The target is an immunity protein 30 domain-containing protein, with this sequence: MFKELDNLLSAETTVDSWYDDGCVIASEILSEFSSSDWDILSNQVLSKPIEWQRKIAYCLDNKCSVHELNILISLLSTNDEELFEICIDTLRSYSSQESKNMILDNPQILQRVNDLLPTASIPVRKMLEDFLAKIRS

The starting design is a 63-residue minibinder, with this sequence: GPAEEARNIYEFFQRRLYKEARLKVQAIAEEFGLTPEEKEAQRQIELAQVRAELREIAAFLAQ

Folding the sequences together gives this model.
Amino acid sequence: MFKELDNLLSAETTVDSWYDDGCVIASEILSEFSSSDWDILSNQVLSKPIEWQRKIAYCLDNKCSVHELNILISLLSTNDEELFEICIDTLRSYSSQESKNMILDNPQILQRVNDLLPTASIPVRKMLEDFLAKIRS
Amino acid sequence: GPAEEARNIYEFFQRRLYKEARLKVQAIAEEFGLTPEEKEAQRQIELAQVRAELREIAAFLAQ
């Protein structure tokens, strides 16, 4: 299953094709991942091109599992602001106390969110504020 | 600049609206036990709504 995901995320697609079809296909592939597939993804995700990383970050709310959350947490160390925003937006789907505790165990995440608030555009700031409200609840 | 800011705002809404539609379709399909054909029909309804909303956002940003 990892190879199928890698082929999908590496392919040249239009933005509309990705949102209409690609991300649904990616979510279906992820739903079939074995423990071995998750290990391969974990070991390779940070070496993938930025567009590959943005695509996967968008889809990591399929089951909101610990596997998906660990990938998101690793991606949050990125220097790419768009990827960071996509990761935070995806994390808003995680509602369990276990997920919140794992996020809070990485205090640099919240620090960076707070650092972005003053300069974020209005819609991005509202998304970041919603994330902070949810993690604190 | 202003053109880059408008593009960034559009792309933010594009990502959000498509994700909300996908999650809504999943929730409806699960709650009502939709067949694959019914789920696909629901997905097309929600995607048409997303495209209509994105057209309105694009028009607003072009002002």
């Amino acid at each position: 299953m990892f190879k199928e995901l890698d082929n999908l995320l590496s392919a040249e697609t239009t933005v509309d094709s990705w949102y209409d079809d690609g991300c649904v296909i990616a979510s279906e592939i992820l739903s079939e991942f074995s423990s071995s597939d998750w290990d391969i993804l974990s070991n390779q995700v940070l070496s993938k091109p930025i567009e590959w990383q943005r695509k996967i970050a968008y889809c990591l709310d399929n089951k909101c599992s610990v596997h998906e959350l660990n990938i998101l947490i690793s991606l949050l160390s990125t220097n790419d602001e768009e990827l960071f925003e996509i990761c935070i937006d995806t994390l808003r789907s995680y509602s369990s106390q276990e997920s919140k505790n794992m996020i809070l165990d990485n205090p640099q995440i919240l620090q960076r969110v707070n650092d972005l608030l003053p300069t974020a555009s209005i819609p991005v700031r509202k998304m970041l504020e919603d994330f902070l409200a949810k993690i604190r609840s | 600049g202003p053109a880059e800011e408008a593009r960034n705002i559009y792309e933010f809404f594009q990502r959000r609206l498509y994700k909300e539609a996908r999650l809504k379709v999943q929730a409806i399909a699960e709650e009502f036990g939709l067949t694959p054909e019914e789920k696909e029909a629901q997905r097309q309804i929600e995607l048409a709504q997303v495209r209509a909303e994105l057209r309105e956002i694009a028009a607003f940003l072009a002002q």

The site on the target is mostly helical and rich in acidic residues, including D16, D20, D21, E82, D89 and, in a loop, D61. Among these lie Y19, Y58 and the basic R92, while P123, V124 and M127 form a nonpolar patch. The binder meets this surface mainly through its first helix, with R43 and R51 reaching in from the second.

All structures and outcomes here are computed predictions, plausible but untested by experiment. Each variant is made from, and compared with, the best design so far, called the parent sequence.

## R22Q

Suppose R22Q is introduced into the binder. What happens to its binding?

It is predicted to weaken. In the starting design, R22 on the first helix forms a salt bridge with target D61. With neutral glutamine there, the binder cannot be placed reliably on the target, which suggests that this sequence depends on a positive charge near D61. The mutation is dropped.

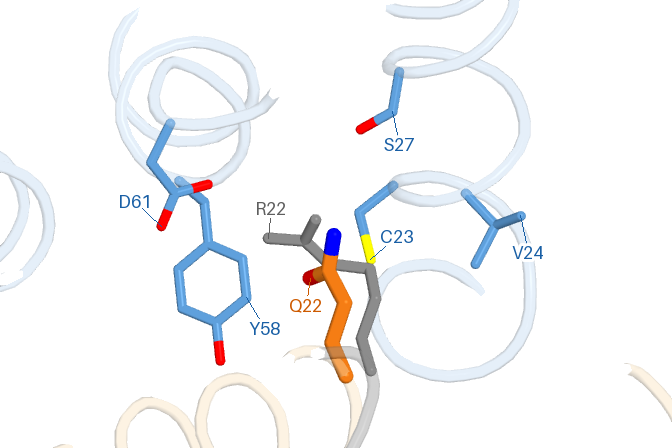
R22Q is shown with the old side chain in gray, the new one in orange, and target C23, V24, S27, Y58 and D61 in blue. Only one of the repeated predictions is pictured each time, with dashes for its possible hydrogen bonds; a bond that most other predictions lack is treated as absent in the text.

## I9V

Does the I9V variant show higher predicted affinity than the parent sequence?

No, the two are comparable. I9, on the binder's first helix, only grazes target P123, and the shorter valine makes no lasting contact. There seems to be little to lose here, and I9 stays.

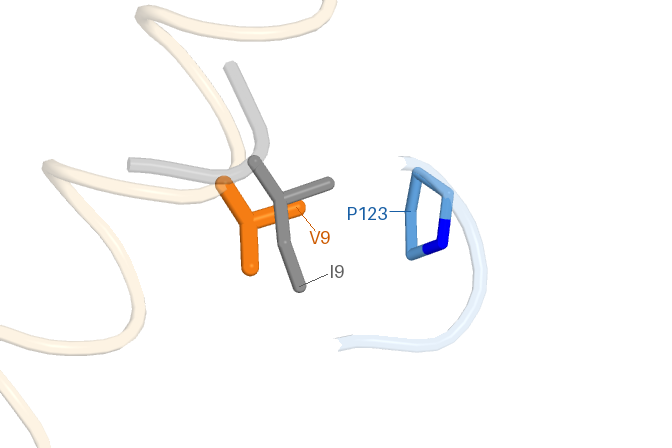
I9V is shown beside target P123.

## F32Y

What is F32Y likely to do to binding?

Likely nothing. Neither phenylalanine nor tyrosine at this first-helix position keeps contact with the target, so the added hydroxyl presumably has no partner there. The parent sequence is unchanged.

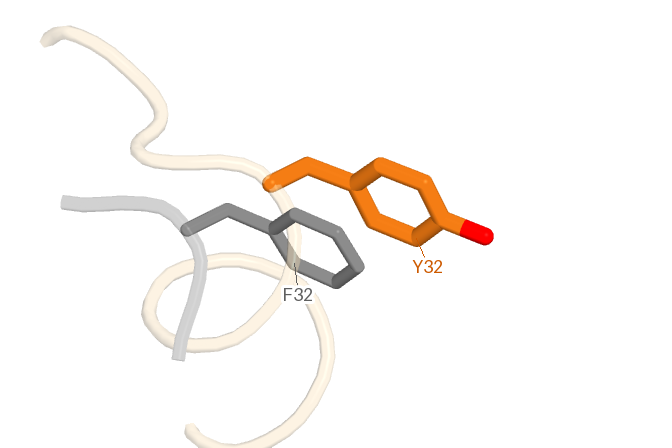
F32Y is shown with no target residue close enough to draw.

## Q26R

How should the Q26R variant rank against the parent sequence in binding the target?

Above it, by prediction. Q26, on the binder's first helix, just brushes target N62. Arginine lies against N62, hydrogen bonds to the backbone of target D61 and N62, and forms a salt bridge with D61. Its length and charge probably suit this acidic loop. Nearby, binder R22 gains contact with target C23 and a hydrogen bond to the backbone of target Y58. Q26R is carried forward.

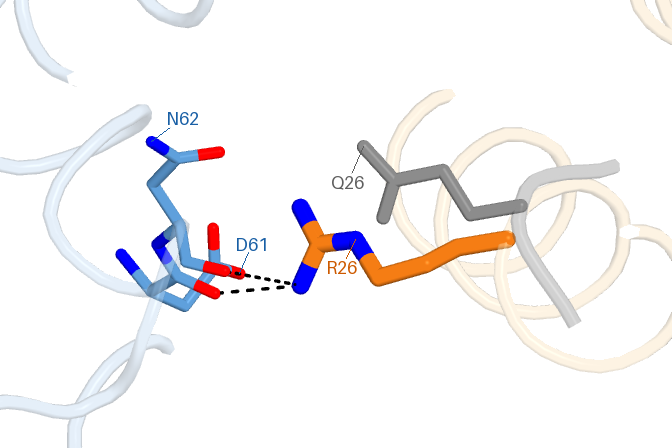
Q26R is shown with target D61 and N62.

## R16E

Suppose the binder takes on R16E. How does its binding respond?

It is expected to improve. R16, on the first helix, pairs with target D89 but sits close to the like charge of target R92. Glutamate reverses the arrangement, bridging to R92 while lying near D89. Binder R15 and K19 also shift their contacts, with K19 losing its salt bridge to target D61. R92 may be the more useful partner here, though the contacts alone do not show why. R16E joins the parent sequence.

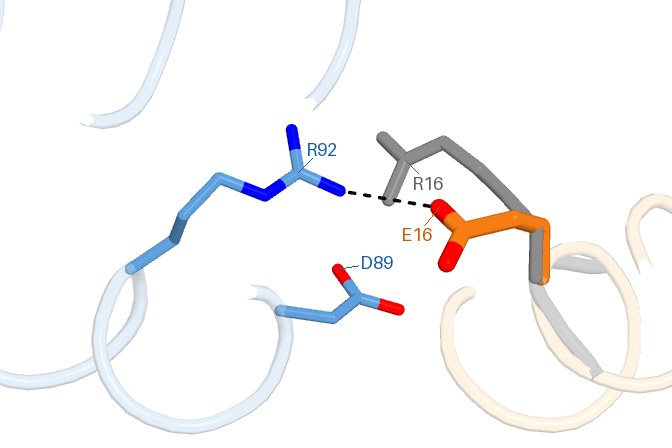
R16E is shown with target D89 and R92.

## Q14V, E16K and R51T

Does a variant with Q14V, E16K and R51T have better predicted affinity than the parent sequence?

No, it is greatly diminished. On the first helix, valine keeps Q14's contact with target Y19 but loses target V15 and the hydrogen bond to target D16, while K16 gives up the salt bridge to target R92. On the second helix, T51 loses the salt bridge to target D20. Any of these losses could contribute, and none of the mutations is kept.

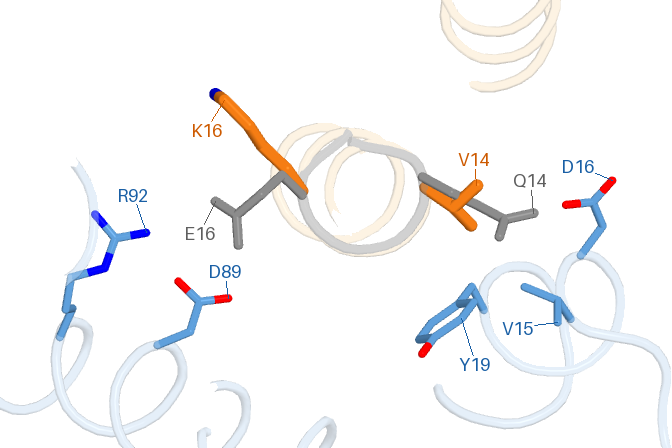
Q14V and E16K are shown with target V15, D16, Y19, D89 and R92.

## L23F

What effect is L23F expected to have on binding?

It likely diminishes it. L23, on the binder's first helix, lightly touches target D61 and S93, whereas phenylalanine presses against D61. A bulky nonpolar ring may be a poor neighbor for that carboxylate, although the contacts offer no firm explanation. Leucine stays.

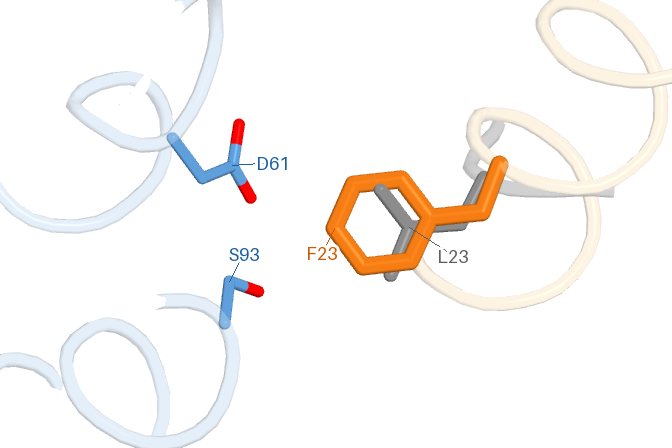
L23F is shown beside target D61 and S93.

## F12V, R15M and R22W

Where should a variant with F12V, R15M and R22W rank against the parent sequence?

Far below it in predicted binding, and with no dependable placement on the target. In the parent's first helix, F12 covers the target's nonpolar patch, R15 forms salt bridges with target E82 and E85, and R22 pairs with target D61. The variant shrinks the hydrophobic side chain and removes both charges, so the blame cannot be pinned on one mutation. It is set aside.

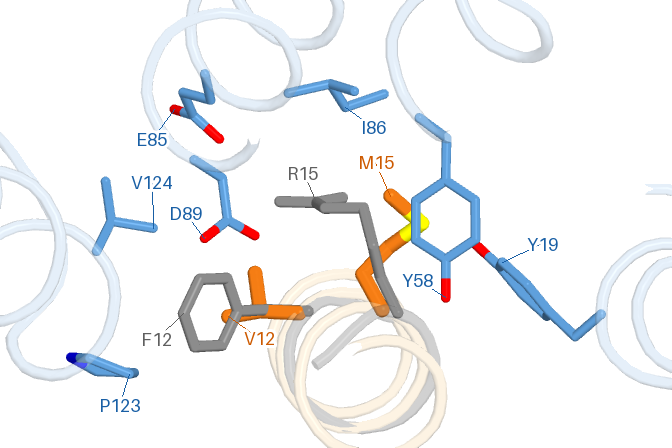
R15M and F12V, with the variant laid onto the earlier design's pose, are shown near target Y19, Y58, E85, I86, D89, P123 and V124.

## L23K

Suppose L23K is made instead. What becomes of binding?

It is predicted to weaken sharply. Lysine replaces leucine's glancing contacts with a hydrogen bond to target S93, and binder K19 loses contact with target D89. These changes do not explain so large a drop, but the result cautions against assuming that any positive charge helps against an acidic target. L23 is retained.

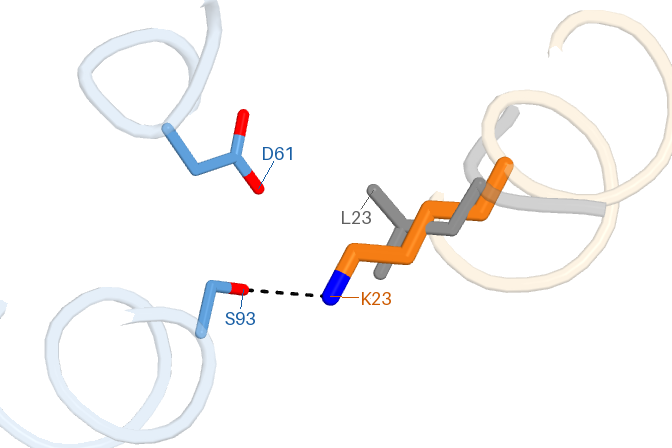
L23K is shown with target D61 and S93.

## R43K

Is the R43K variant predicted to bind more tightly than the parent sequence?

No, about equally. From the binder's second helix, both arginine and lysine form a salt bridge with target D21 and a hydrogen bond to the backbone of target D20. Either long, basic side chain appears to serve, and the parent sequence keeps R43.

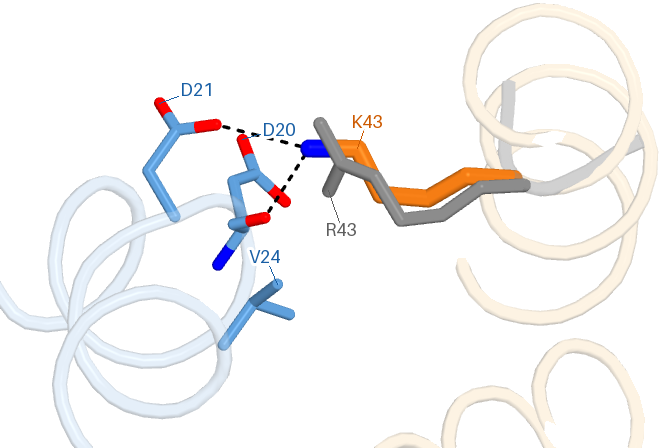
R43K is shown with target D20, D21 and V24.

## Y18R

What is Y18R likely to do to binding?

It is predicted to diminish it greatly. Y18, on the binder's first helix, rests against target Y19 and hydrogen bonds to target D16. Arginine still touches Y19 and forms salt bridges with target D16 and D20, but binder Q14 loses its own hydrogen bond to D16 and its contact with Y19. The new charge pairs apparently cannot make up for the missing ring and the disturbed neighbor. Y18 stays.

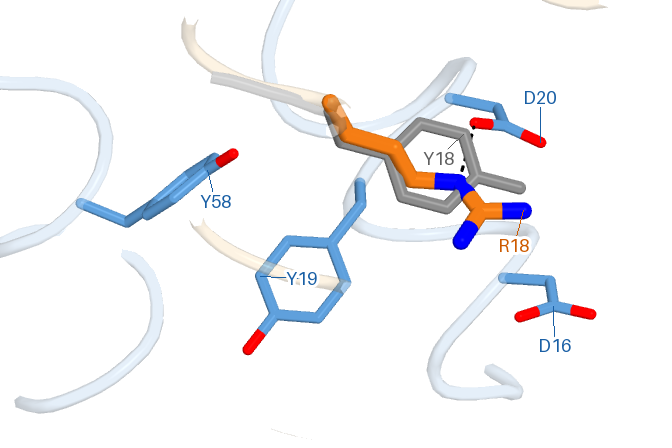
Y18R is shown with target D16, Y19, D20 and Y58.

## Q14A

How should the Q14A variant rank against the parent sequence?

Far below it in computed binding. Q14, a helical turn from binder Y18, fits against target V15 and Y19 and hydrogen bonds to target D16. Alanine hardly reaches them. Binder Y10 and E11 pick up contacts with D16 and V15, respectively, yet these seem a poor substitute for glutamine's reach and polar tip. The mutation is not kept.

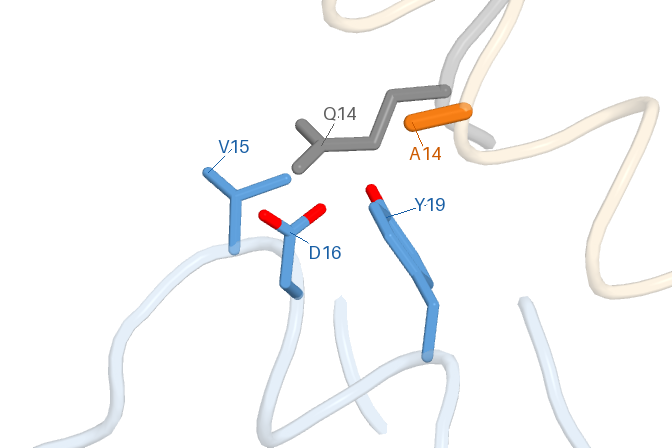
Q14A is shown with target V15, D16 and Y19.

## F12Y

Suppose F12Y is introduced. What happens to binding?

It is expected to weaken. Binder F12 lies across target P123, V124 and M127, and tyrosine keeps P123 and V124 but loses M127. Its hydroxyl is probably unwelcome on this nonpolar surface, since burying a polar group without a partner is costly. F12 remains.

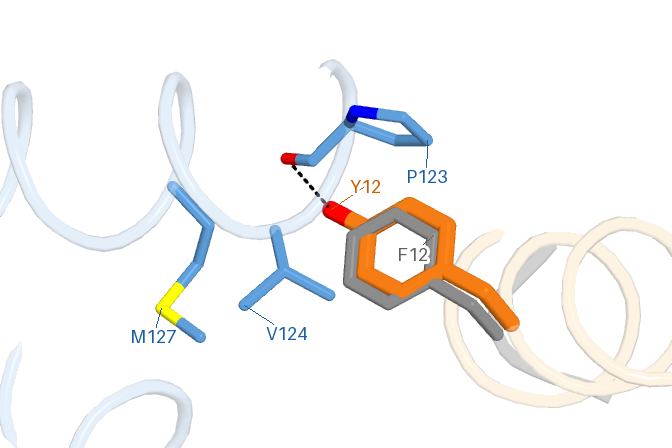
F12Y is shown with target P123, V124 and M127.

## F12L, Y18Q and L23T

Does combining F12L, Y18Q and L23T enhance predicted affinity over the parent sequence?

No, it falls steeply, and the variant's position on the target is uncertain. The first helix loses the rings that meet the target's nonpolar patch and target Y19, along with the leucine near target D61. Other single mutations at each position also fare worse, so all three may contribute. The parent sequence stands.

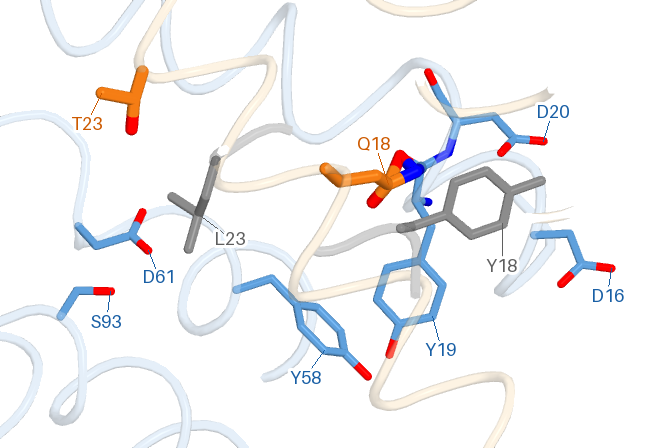
Y18Q and L23T are shown with target D16, Y19, D20, Y58, D61 and S93.

## Q14L, R15T and Y18D

What are Q14L, R15T and Y18D together likely to do to binding?

They are predicted to reduce it severely, leaving no trustworthy bound arrangement. In the parent's first helix, Q14 and Y18 hydrogen bond to target D16, and R15 pairs with target E82 and E85. Leucine's side chain cannot hydrogen bond, threonine has no charge, and aspartate may be repelled by target D16 and D20. Their separate effects are unknown, and all are discarded.

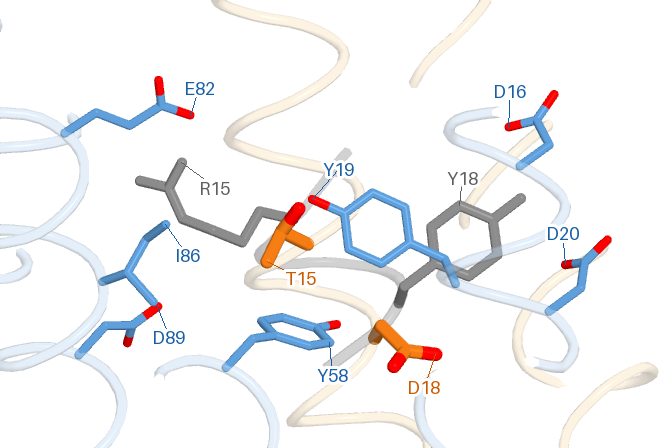
R15T and Y18D, with the variant laid onto the earlier design's pose, are shown near target D16, Y19, D20, Y58, E82, I86 and D89.

## E11K, R22Q and R51H

Where should a variant with E11K, R22Q and R51H rank against the parent sequence?

Above it in predicted binding. On the first helix, E11 sits near the like charge of target E82, and lysine turns that into a salt bridge. Q22 gives up arginine's salt bridge and only skims target S27 and D61. On the second helix, H51 holds target D20 by a hydrogen bond in place of a salt bridge. Binder R15 also gains a salt bridge with target D89 and loses one with target E85.

The charge reversal is a plausible source of the gain, but no variant isolates it. R22Q, unfavorable in the starting design, may be tolerated now because binder R26 also reaches D61, or its cost may simply be outweighed. All three mutations are carried forward.

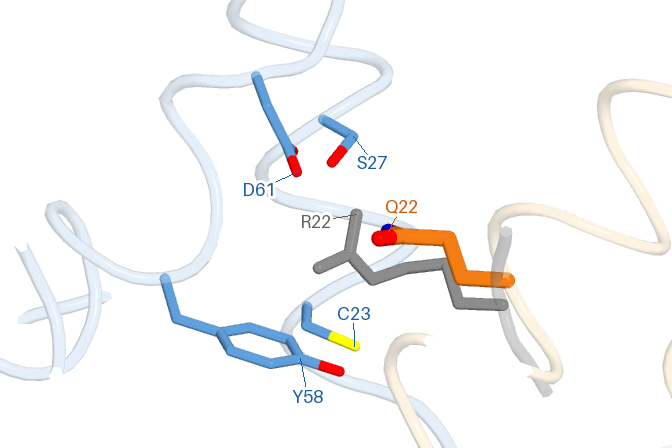
R22Q is shown with target C23, S27, Y58 and D61.

## F12Y, F13L and Y18M

Suppose the binder acquires F12Y, F13L and Y18M. How does binding change?

It is predicted to become much weaker, and no reliable complex emerges. In the parent's first helix, F12 and F13 meet the target's nonpolar patch, while Y18 lies against target Y19 and D20. Altering both areas at once probably leaves the helix poorly anchored. The variant is dropped.

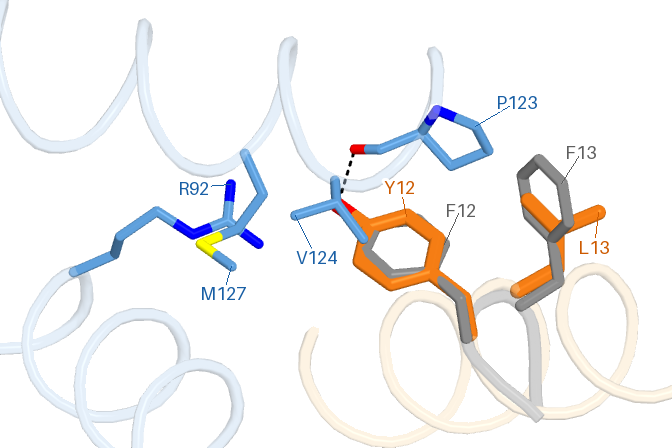
F12Y and F13L are shown with target R92, P123, V124 and M127.

## Y18M

Does Y18M alone give higher predicted affinity than the parent sequence?

No, far lower. Methionine still touches target Y19 but loses tyrosine's packing and hydrogen bond with target D20. Taken with Y18R, this suggests that a flexible chain, whether charged or nonpolar, cannot replace a rigid ring bearing a hydroxyl. Y18 is kept.

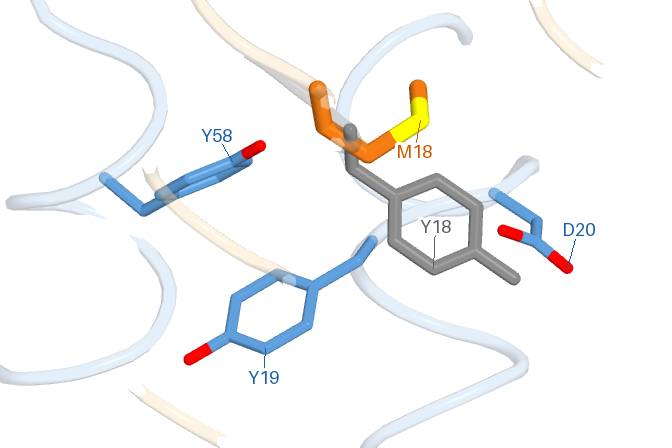
Y18M is shown with target Y19, D20 and Y58.

## What the target wants

The best design carries E11K, R16E, R22Q, Q26R and R51H. It ranks far above the start in predicted binding, and its interface is modelled with confidence.

Its sequence is: GPAEEARNIYKFFQRELYKEAQLKVRAIAEEFGLTPEEKEAQRQIELAQVHAELREIAAFLAQ

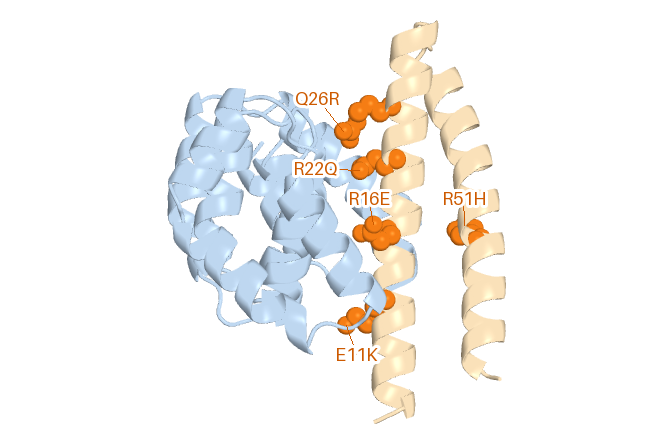
The final complex is shown with the target in pale blue, the binder in pale orange, and side chains that differ from the start as orange spheres.

The predictions favor a first helix that combines close packing with well-placed charges. Binder position 12 prefers a nonpolar ring over target P123, V124 and M127, with F13 alongside. Position 14 favors glutamine, which reaches target D16 and Y19, and position 18 favors tyrosine against target Y19 and D20.

Basic side chains are favored where they meet particular acidic partners. Arginine at binder position 26, beside the target's D61 loop, has the clearest support. Binder K11, R15 and K19 pair with target E82, D89 and D61, respectively, though none is tested alone, and either arginine or lysine serves at position 43 opposite target D21. Binder position 16 instead favors glutamate, facing target R92.

The predictions argue against adding a hydroxyl to binder F12, shortening Q14, replacing Y18, or putting phenylalanine or lysine in place of L23. They also discourage removing R22 without compensating changes elsewhere, and trading a well-fitted side chain for an extra salt bridge merely because the target is acidic.